Designing a minibinder for a DUF5615 domain protein

A lone tryptophan, set in a strand near a short run of helical residues, is the landmark of this site on a DUF5615 domain-containing protein from Cytophagales. The binder is an 81-residue minibinder. Every structure and binding outcome here comes from a predictive model, and none is measured.

Target sequence: MVMLLFDENISFRIVKRVADFFPGSLHVSDVLTKPSSDQAIFDHARTPHFCIVTFDSDFQMLQALNGFPPKIIWLRIGNTSTLSIVDRLISHADQIRSFGEDSEFGTIEIY

Starting binder: QRFDRRRALEEEGVDADEFLRRFEAGERYPSAERARIAEKVRRVFRRLIREAGLSRREFRRAMRLLIDFLRFLGKIPPRIQ

Predicted structure:
């Protein structure tokens, strides 16, 4: 089972749209009560086994320095609509689940 | 520019000449050693970032190099699409 944690720059509305494919997924606004640094989000995602979904390279850099967990799903598709993000995640759902469950890799880049 | 990565790697117990030779040649380490070496490399770069007072440009170069080293050690997968 793979749970996603969506970064601040992604609409919180995405959670309901992916729920059937990634149950237990949350937006950072659901778990942190104020604007939070990337480090705080990274630290929070570690224990619950979230994969952080983000447009930003900053999470890959944090993971490079500190290792995983948490794992990173890095969207390389630019700023785009919520529906486009949903479509991308769902179209790669099997690959994302396999990625989230293996112990070998910490970051997957989706183009 | 160049933090003394050779000395820092040696202090972690990594033969810096051998690491760079393998990296440049694309010659992998045995699977059993990759995780240990990756963690040592991470510690070197955490130290570099904490101690060296890097400019923004120098920081970006250091992080790119770290990511390249971790990819070489099998810790970053290929891209999908």
């Amino acid at each position: 089972m793979v749970m996603l944690l969506f970064d601040e720059n992604i609409s919180f509305r995405i959670v309901k749209r992916v729920a059937d494919f990634f149950p237990g997924s949350l937006h950072v606004s659901d778990v942190l009560t104020k604007p939070s640094s990337d480090q705080a989000i990274f630290d929070h995602a570690r224990t619950p086994h979230f994969c952080i979904v983000t447009f930003d390279s900053d999470f890959q850099m944090l993971q490079a320095l500190n290792g995983f967990p948490p794992k990173i799903i890095w969207l390389r598709i630019g700023n785009t609509s919520t529906l486009s993000i949903v479509d991308r995640l769902i179209s790669h759902a099997d690959q994302i689940r396999s990625f989230g469950e293996d112990s070998e890799f910490g970051t997957i880049e989706i183009y | 520019q160049r933090f003394d990565r050779r000395r820092a790697l040696e202090e972690e117990g990594v033969d810096a000449d051998e690491f760079l030779r393998r990296f440049e040649a694309g010659e992998r380490y045995p699977s059993a050693e990759r995780a240990r070496i990756a963690e040592k490399v991470r510690r070197v770069f955490r130290r570099l970032i904490r101690e060296a007072g890097l400019s923004r440009r120098e920081f970006r170069r250091a992080m790119r190099l770290l990511i390249d080293f971790l990819r070489f050690l099998g810790k970053i997968p290929p891209r999908i699409q």

At the start, the binder's third and fourth helices meet the target's helical residues Q60, M61, A64 and L65. The binder's C-terminal tail lies along the target's F105 to Y111, a stretch that is mostly strand. Each candidate makes one mutation in the incumbent, the best design so far, and is compared with it.

What does M63->F do in the binder's fourth helix?

Prediction: The candidate underperforms in silico. Methionine rests against the target's M61 and L65, but with phenylalanine the binder cannot be placed reliably. A rigid ring may fit this spot less easily than a flexible chain.

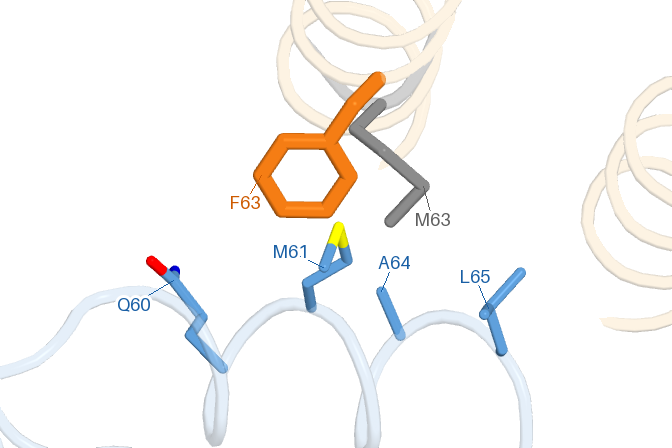
M63->F near target Q60, M61, A64 and L65, with the old side chain gray, the new one orange and target residues blue. The close-ups each come from a single predicted structure, whose polar contacts are dashed; the text goes by what most predictions agree on, which may be fewer bonds.

How does R7->A, in the binder's first helix, compare?

Prediction: The effect is neutral. Neither arginine nor alanine keeps a lasting contact with the target, so the interface has little to lose. The starting design remains the incumbent.

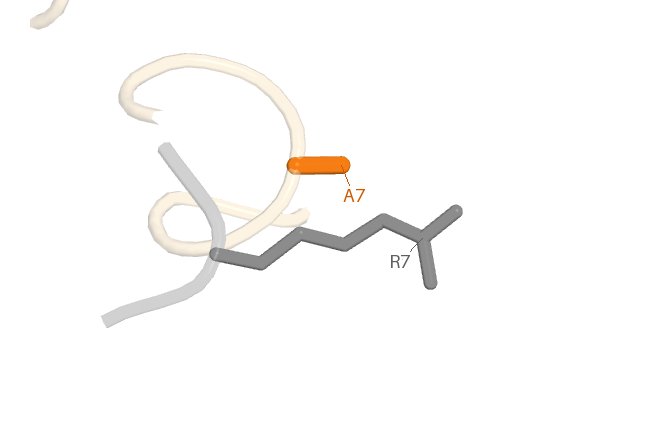
R7->A, with no target residue near enough to draw.

What follows from L66->K in the binder's fourth helix?

Prediction: The score is about level, and the incumbent stays. Leucine lies against the target's A64 and L65, whereas lysine finds no stable partner and the binder shifts. Binder R42 and R46 lose their hydrogen bonds to the target's backbone at A64 and L65, and binder M63 leaves M61. In exchange, R42 forms a salt bridge and a hydrogen bond with target E104, and binder I49 reaches A64. The gains may offset the losses.

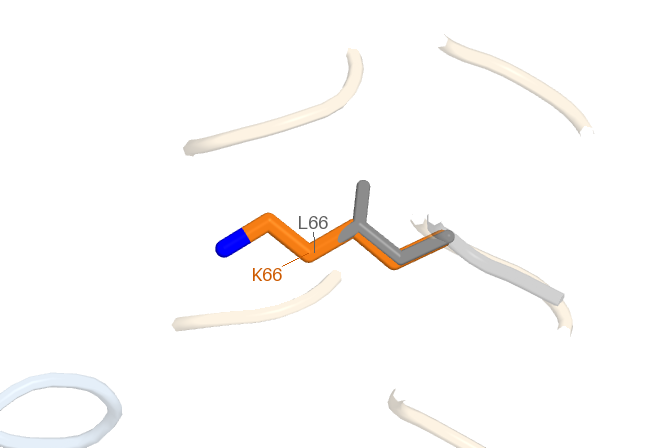
L66->K, with the old binder laid onto the new pose and no target residue near enough to draw.

How does I80->T fare in the binder's tail?

Prediction: It ties in silico and is not kept. Isoleucine nestles among the target's H92, Q95, I108 and I110 and bonds backbone to backbone with E109, while threonine only grazes Y111. Binder R71 also loses its salt bridge to E109, and the tail loses other contacts with T107 and E109. The contacts do not explain why this costs so little.

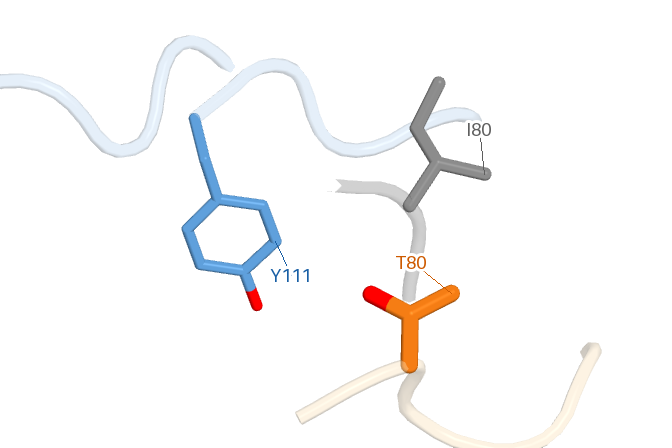
I80->T beside target Y111, with the old binder laid onto the new pose.

What happens with F45->P in the binder's third helix?

Prediction: The candidate is inferior by the score. Phenylalanine only brushes the target's L65, yet proline leaves the complex without a dependable arrangement. Proline cannot donate a helical hydrogen bond, so it probably disturbs the helix carrying binder R42 and R46.

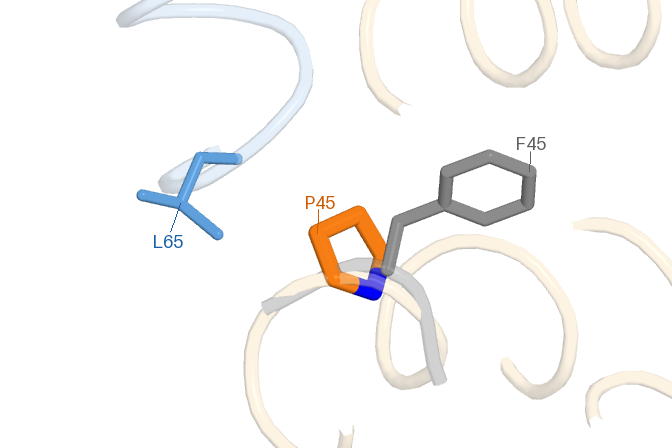
F45->P beside target L65.

What is the effect of L66->T in the binder's fourth helix?

Prediction: It is negative. Leucine's contact with the target's A64 and L65 gives way to an uncertain placement of the whole binder. Since lysine is tolerated here, the lost contact alone is an unlikely cause. Threonine branches near the backbone and may suit the helix less well than either longer residue.

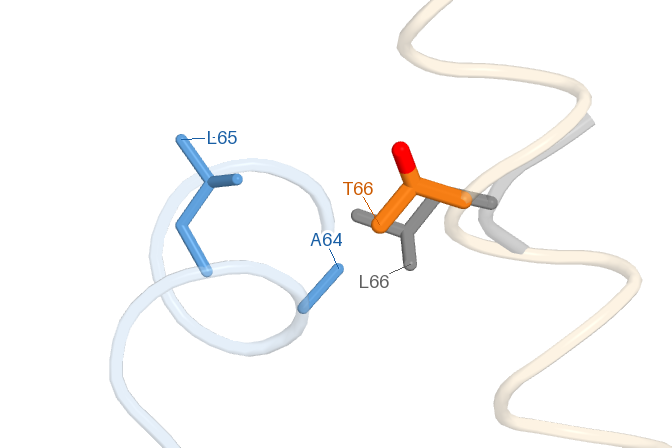
L66->T near target A64 and L65.

Where does R79->N, in the binder's tail, leave the design?

Prediction: It is roughly even with the incumbent, which stays. Arginine makes a salt bridge with the target's E109 and a hydrogen bond to Y111, but sits near the like charge of target R76. Asparagine still touches E109 and Y111 while shedding both the bonds and the repulsion, which may cancel out.

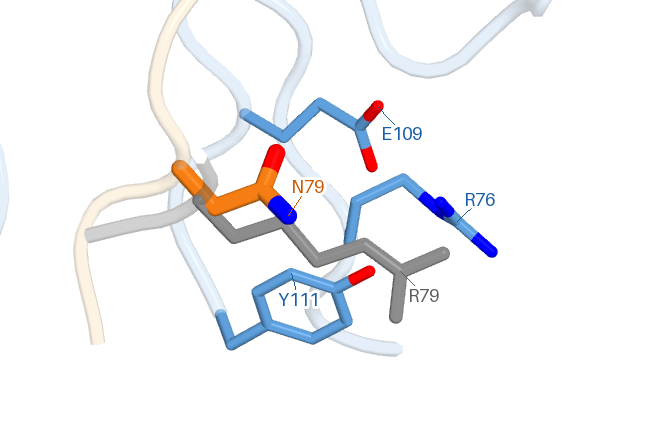
R79->N with target R76, E109 and Y111.

What comes of Q81->R at the binder's C-terminus?

Prediction: The score hardly moves, and the mutation is dropped. Glutamine leans on the target's Y111, while arginine instead uses its backbone to hydrogen-bond to H92. Binder R71 loses its salt bridge with E109. The chain end seems to trade contacts without net benefit.

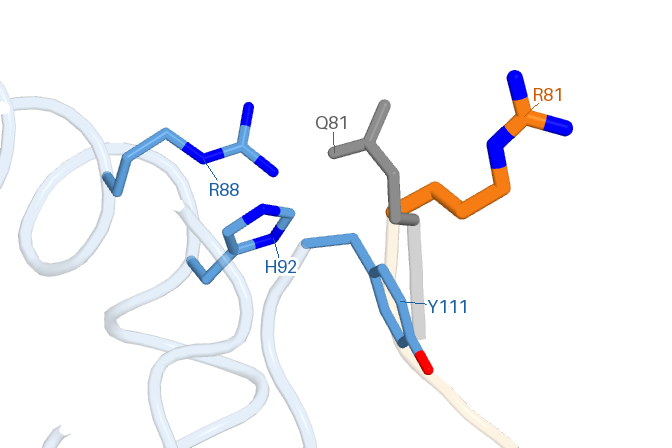
Q81->R with target R88, H92 and Y111.

How does P77->A perform in the binder's tail?

Prediction: It outperforms the incumbent by a wide margin in silico and replaces it. Proline lies against the target's F105 and T107. Alanine contacts F99, F105 and I108 and forms a backbone hydrogen bond with T107.

Its neighbors settle too: binder K75 bonds backbone to backbone with target G106, binder I76 meets T107, and binder P78 meets F105. Binder R79 is no longer close to target R76. Alanine has the backbone NH that proline lacks, which likely lets the tail pair with the target like an added strand while the methyl group fits among hydrophobic side chains.

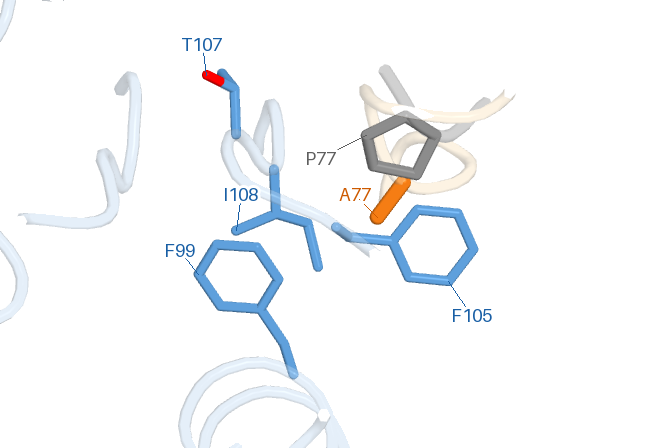
P77->A with target F99, F105, T107 and I108.

What does M63->F do in the fourth helix of the binder carrying A77?

Prediction: The effect is strongly negative. The ring contacts the target's Q60 and M61, where methionine contacts M61 and L65. Binder F59 also reaches M61, but that apparently does not make up for losing the fit against L65.

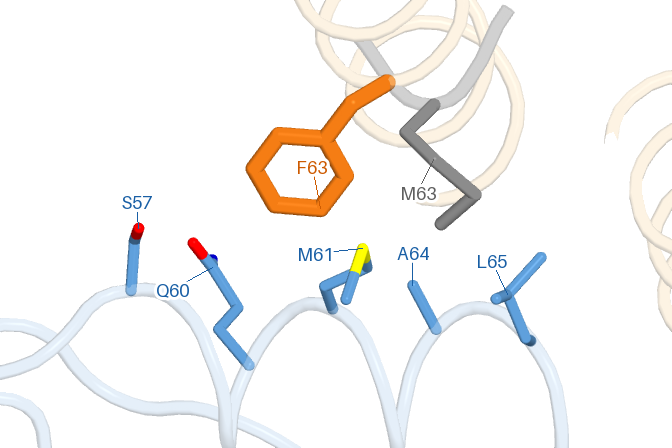
M63->F with target S57, Q60, M61, A64 and L65.

How does R64->E, in the binder's fourth helix, compare?

Prediction: The two are about equal by the score, so the incumbent stands. Neither side chain holds on to the target, which probably explains why even a charge reversal goes unnoticed.

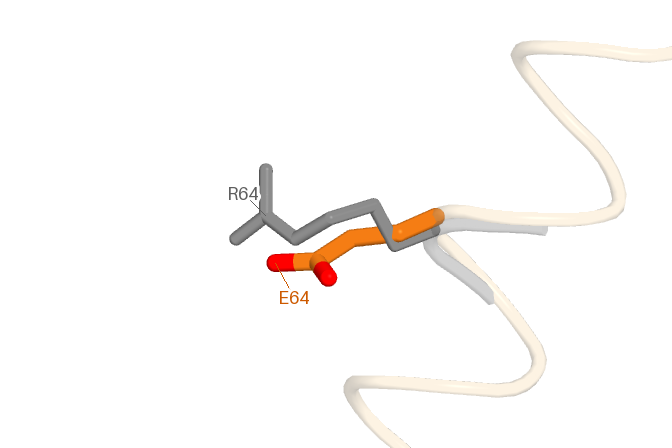
R64->E, with no target residue near enough to draw.

What follows from K75->R at the start of the binder's tail?

Prediction: The candidate is superior by the score and becomes the incumbent, retaining A77. Both residues hydrogen-bond to the backbone of the target's E104 and pair their own backbone with G106. Arginine also lies against E104, and its broad, positive end plausibly suits this acidic loop residue.

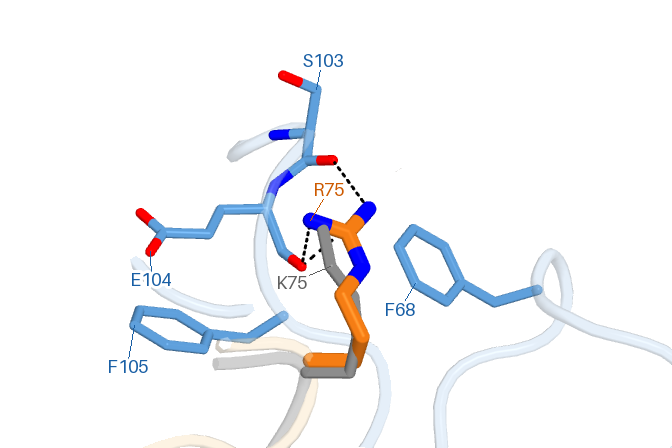
K75->R with target F68, S103, E104 and F105.

What happens with L70->F in the binder's fourth helix?

Prediction: It underperforms in silico. Both side chains rest on the target's A64, but contacts change elsewhere. Binder R42 gains a hydrogen bond to the backbone of target Q63 and leaves G67, and binder R75 no longer lies against E104. The tail's end gains contacts with target I96 and R88. The bulkier ring may nudge the binder out of its best fit.

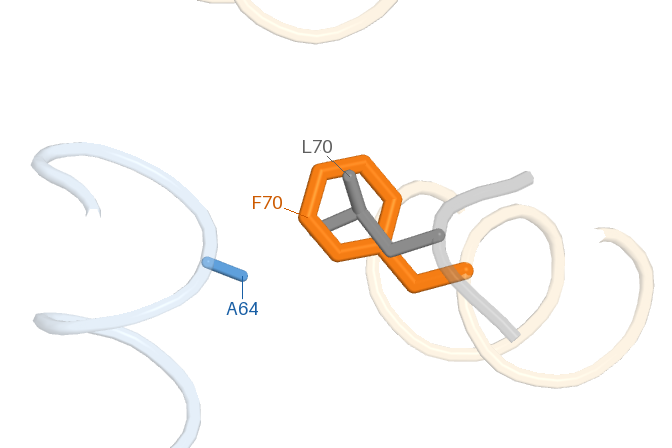
L70->F beside target A64.

What does M63->F do in the fourth helix when the binder has both R75 and A77?

Prediction: The candidate is inferior by the score. Phenylalanine again touches the target's Q60 and M61 and gives up L65. The same direction in each background suggests that methionine's flexible shape matters, beyond its hydrophobicity.

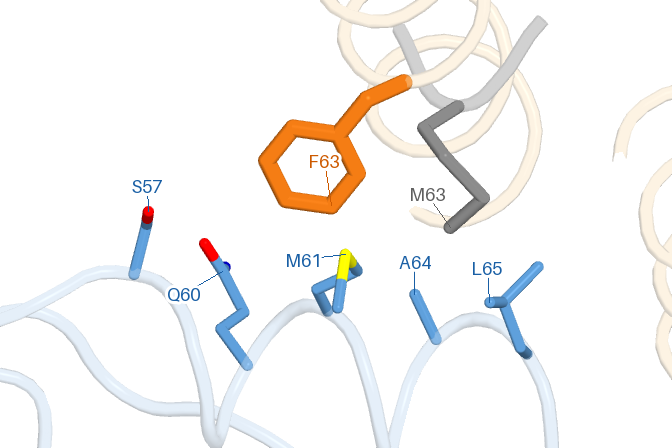
M63->F among target S57, Q60, M61, A64 and L65.

How does I80->Y fare in the binder's tail?

Prediction: The effect is negative. Backbone bonds to the target's E109 and Y111 survive, as do contacts with Q95 and I108, but tyrosine loses isoleucine's contacts with H92 and I110. The long, flat ring probably cannot settle into the same hollow.

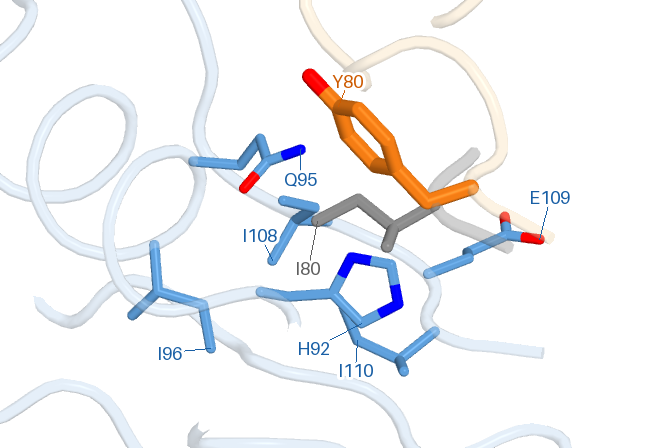
I80->Y with target H92, Q95, I96, I108, E109 and I110.

What is the effect of R42->M in the binder's third helix?

Prediction: The candidate underperforms badly in silico. Arginine hydrogen-bonds to the backbone of the target's A64 and lies along A64, L65 and G67. Methionine merely skims these residues and Q63. Binder L66 loses L65, binder R75 stops lying against E104, and binder R79 comes near target R76 again. Arginine likely anchors the binder at the end of the target helix, where backbone carbonyls welcome a positive donor that methionine cannot supply.

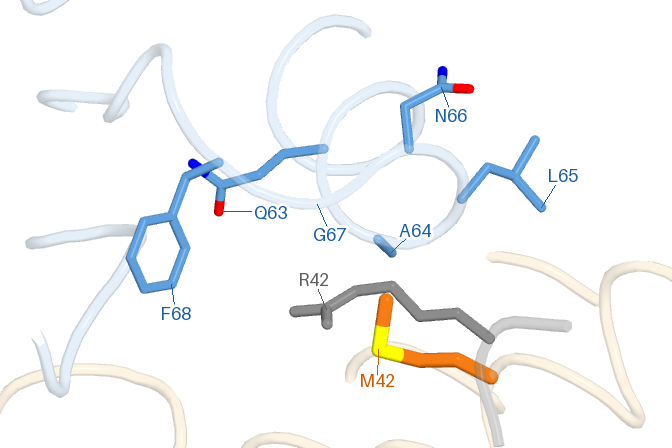
R42->M with target Q63, A64, L65, N66, G67 and F68.

What comes of I80->N in the binder's tail?

Prediction: It is inferior by the score. Asparagine makes a hydrogen bond to the target's Q95 but loses isoleucine's snug contacts and the backbone bonds to E109 and Y111. A polar amide seems ill suited beside target I108 and I110. Threonine's tie comes in the binder that still has P77, so this position may matter more once the tail is fully paired.

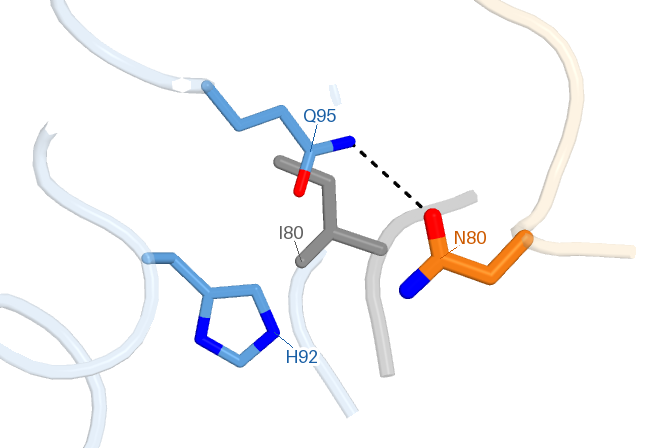
I80->N with target H92 and Q95, the old binder laid onto the new pose.

How does I67->Y perform in the binder's fourth helix?

Prediction: It outperforms the incumbent in silico and takes its place. Isoleucine reaches only the target's Q60. Tyrosine keeps that contact, extends to W74, T107 and E109, and hydrogen-bonds to E109. Binder F59 also meets target M61, binder I80 meets I96, and the backbone of binder Q81 bonds to R88. A long ring with a hydroxyl tip appears well suited to bridging the target's helix and strands.

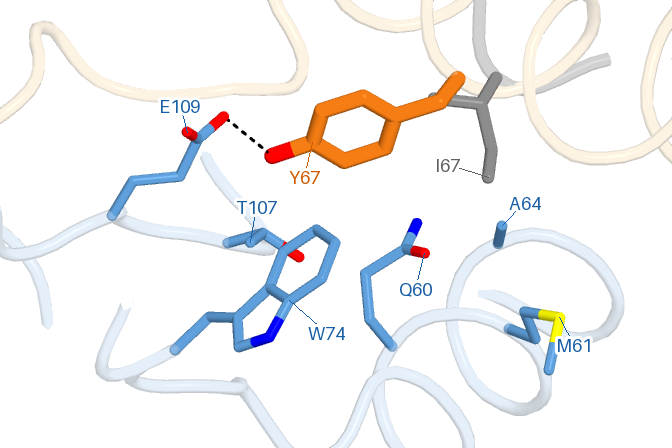
I67->Y with target Q60, M61, A64, W74, T107 and E109.

The best design carries P77->A, K75->R and I67->Y. It is far superior to the start by the score, and its interface is modelled with confidence.

Final binder: QRFDRRRALEEEGVDADEFLRRFEAGERYPSAERARIAEKVRRVFRRLIREAGLSRREFRRAMRLLYDFLRFLGRIAPRIQ

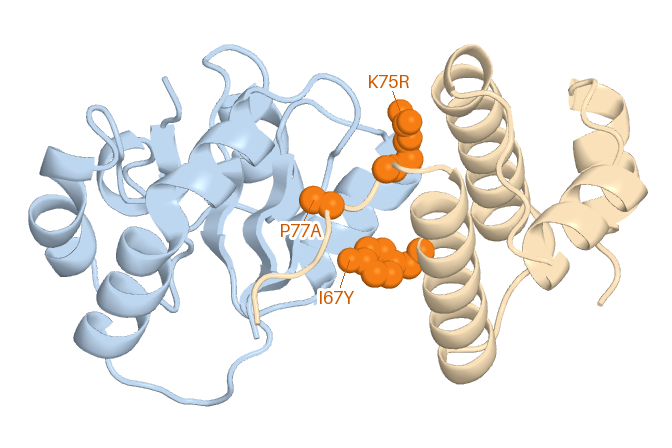
The final complex, with the target pale blue, the binder pale orange and side chains that differ from the start as orange spheres.

The predictions favor a binder that holds both the target's helix and its terminal strand. Along the strand, they favor a tail free to form backbone hydrogen bonds, with small alanine at binder position 77, arginine at 75 beside target E104, and compact, hydrophobic isoleucine at 80. Tyrosine at binder 67 links the two regions by reaching target W74 and E109.

At the target's helix, they favor arginine at binder 42 for the backbone of A64, flexible methionine at 63 against M61 and L65, and leucine at 70 over A64. Binder positions 7, 64, 79 and 81 tolerate the changes tried. The choices to avoid are proline at 45 or 77, phenylalanine at 63 or 70, threonine at 66, methionine at 42, and tyrosine or asparagine at 80.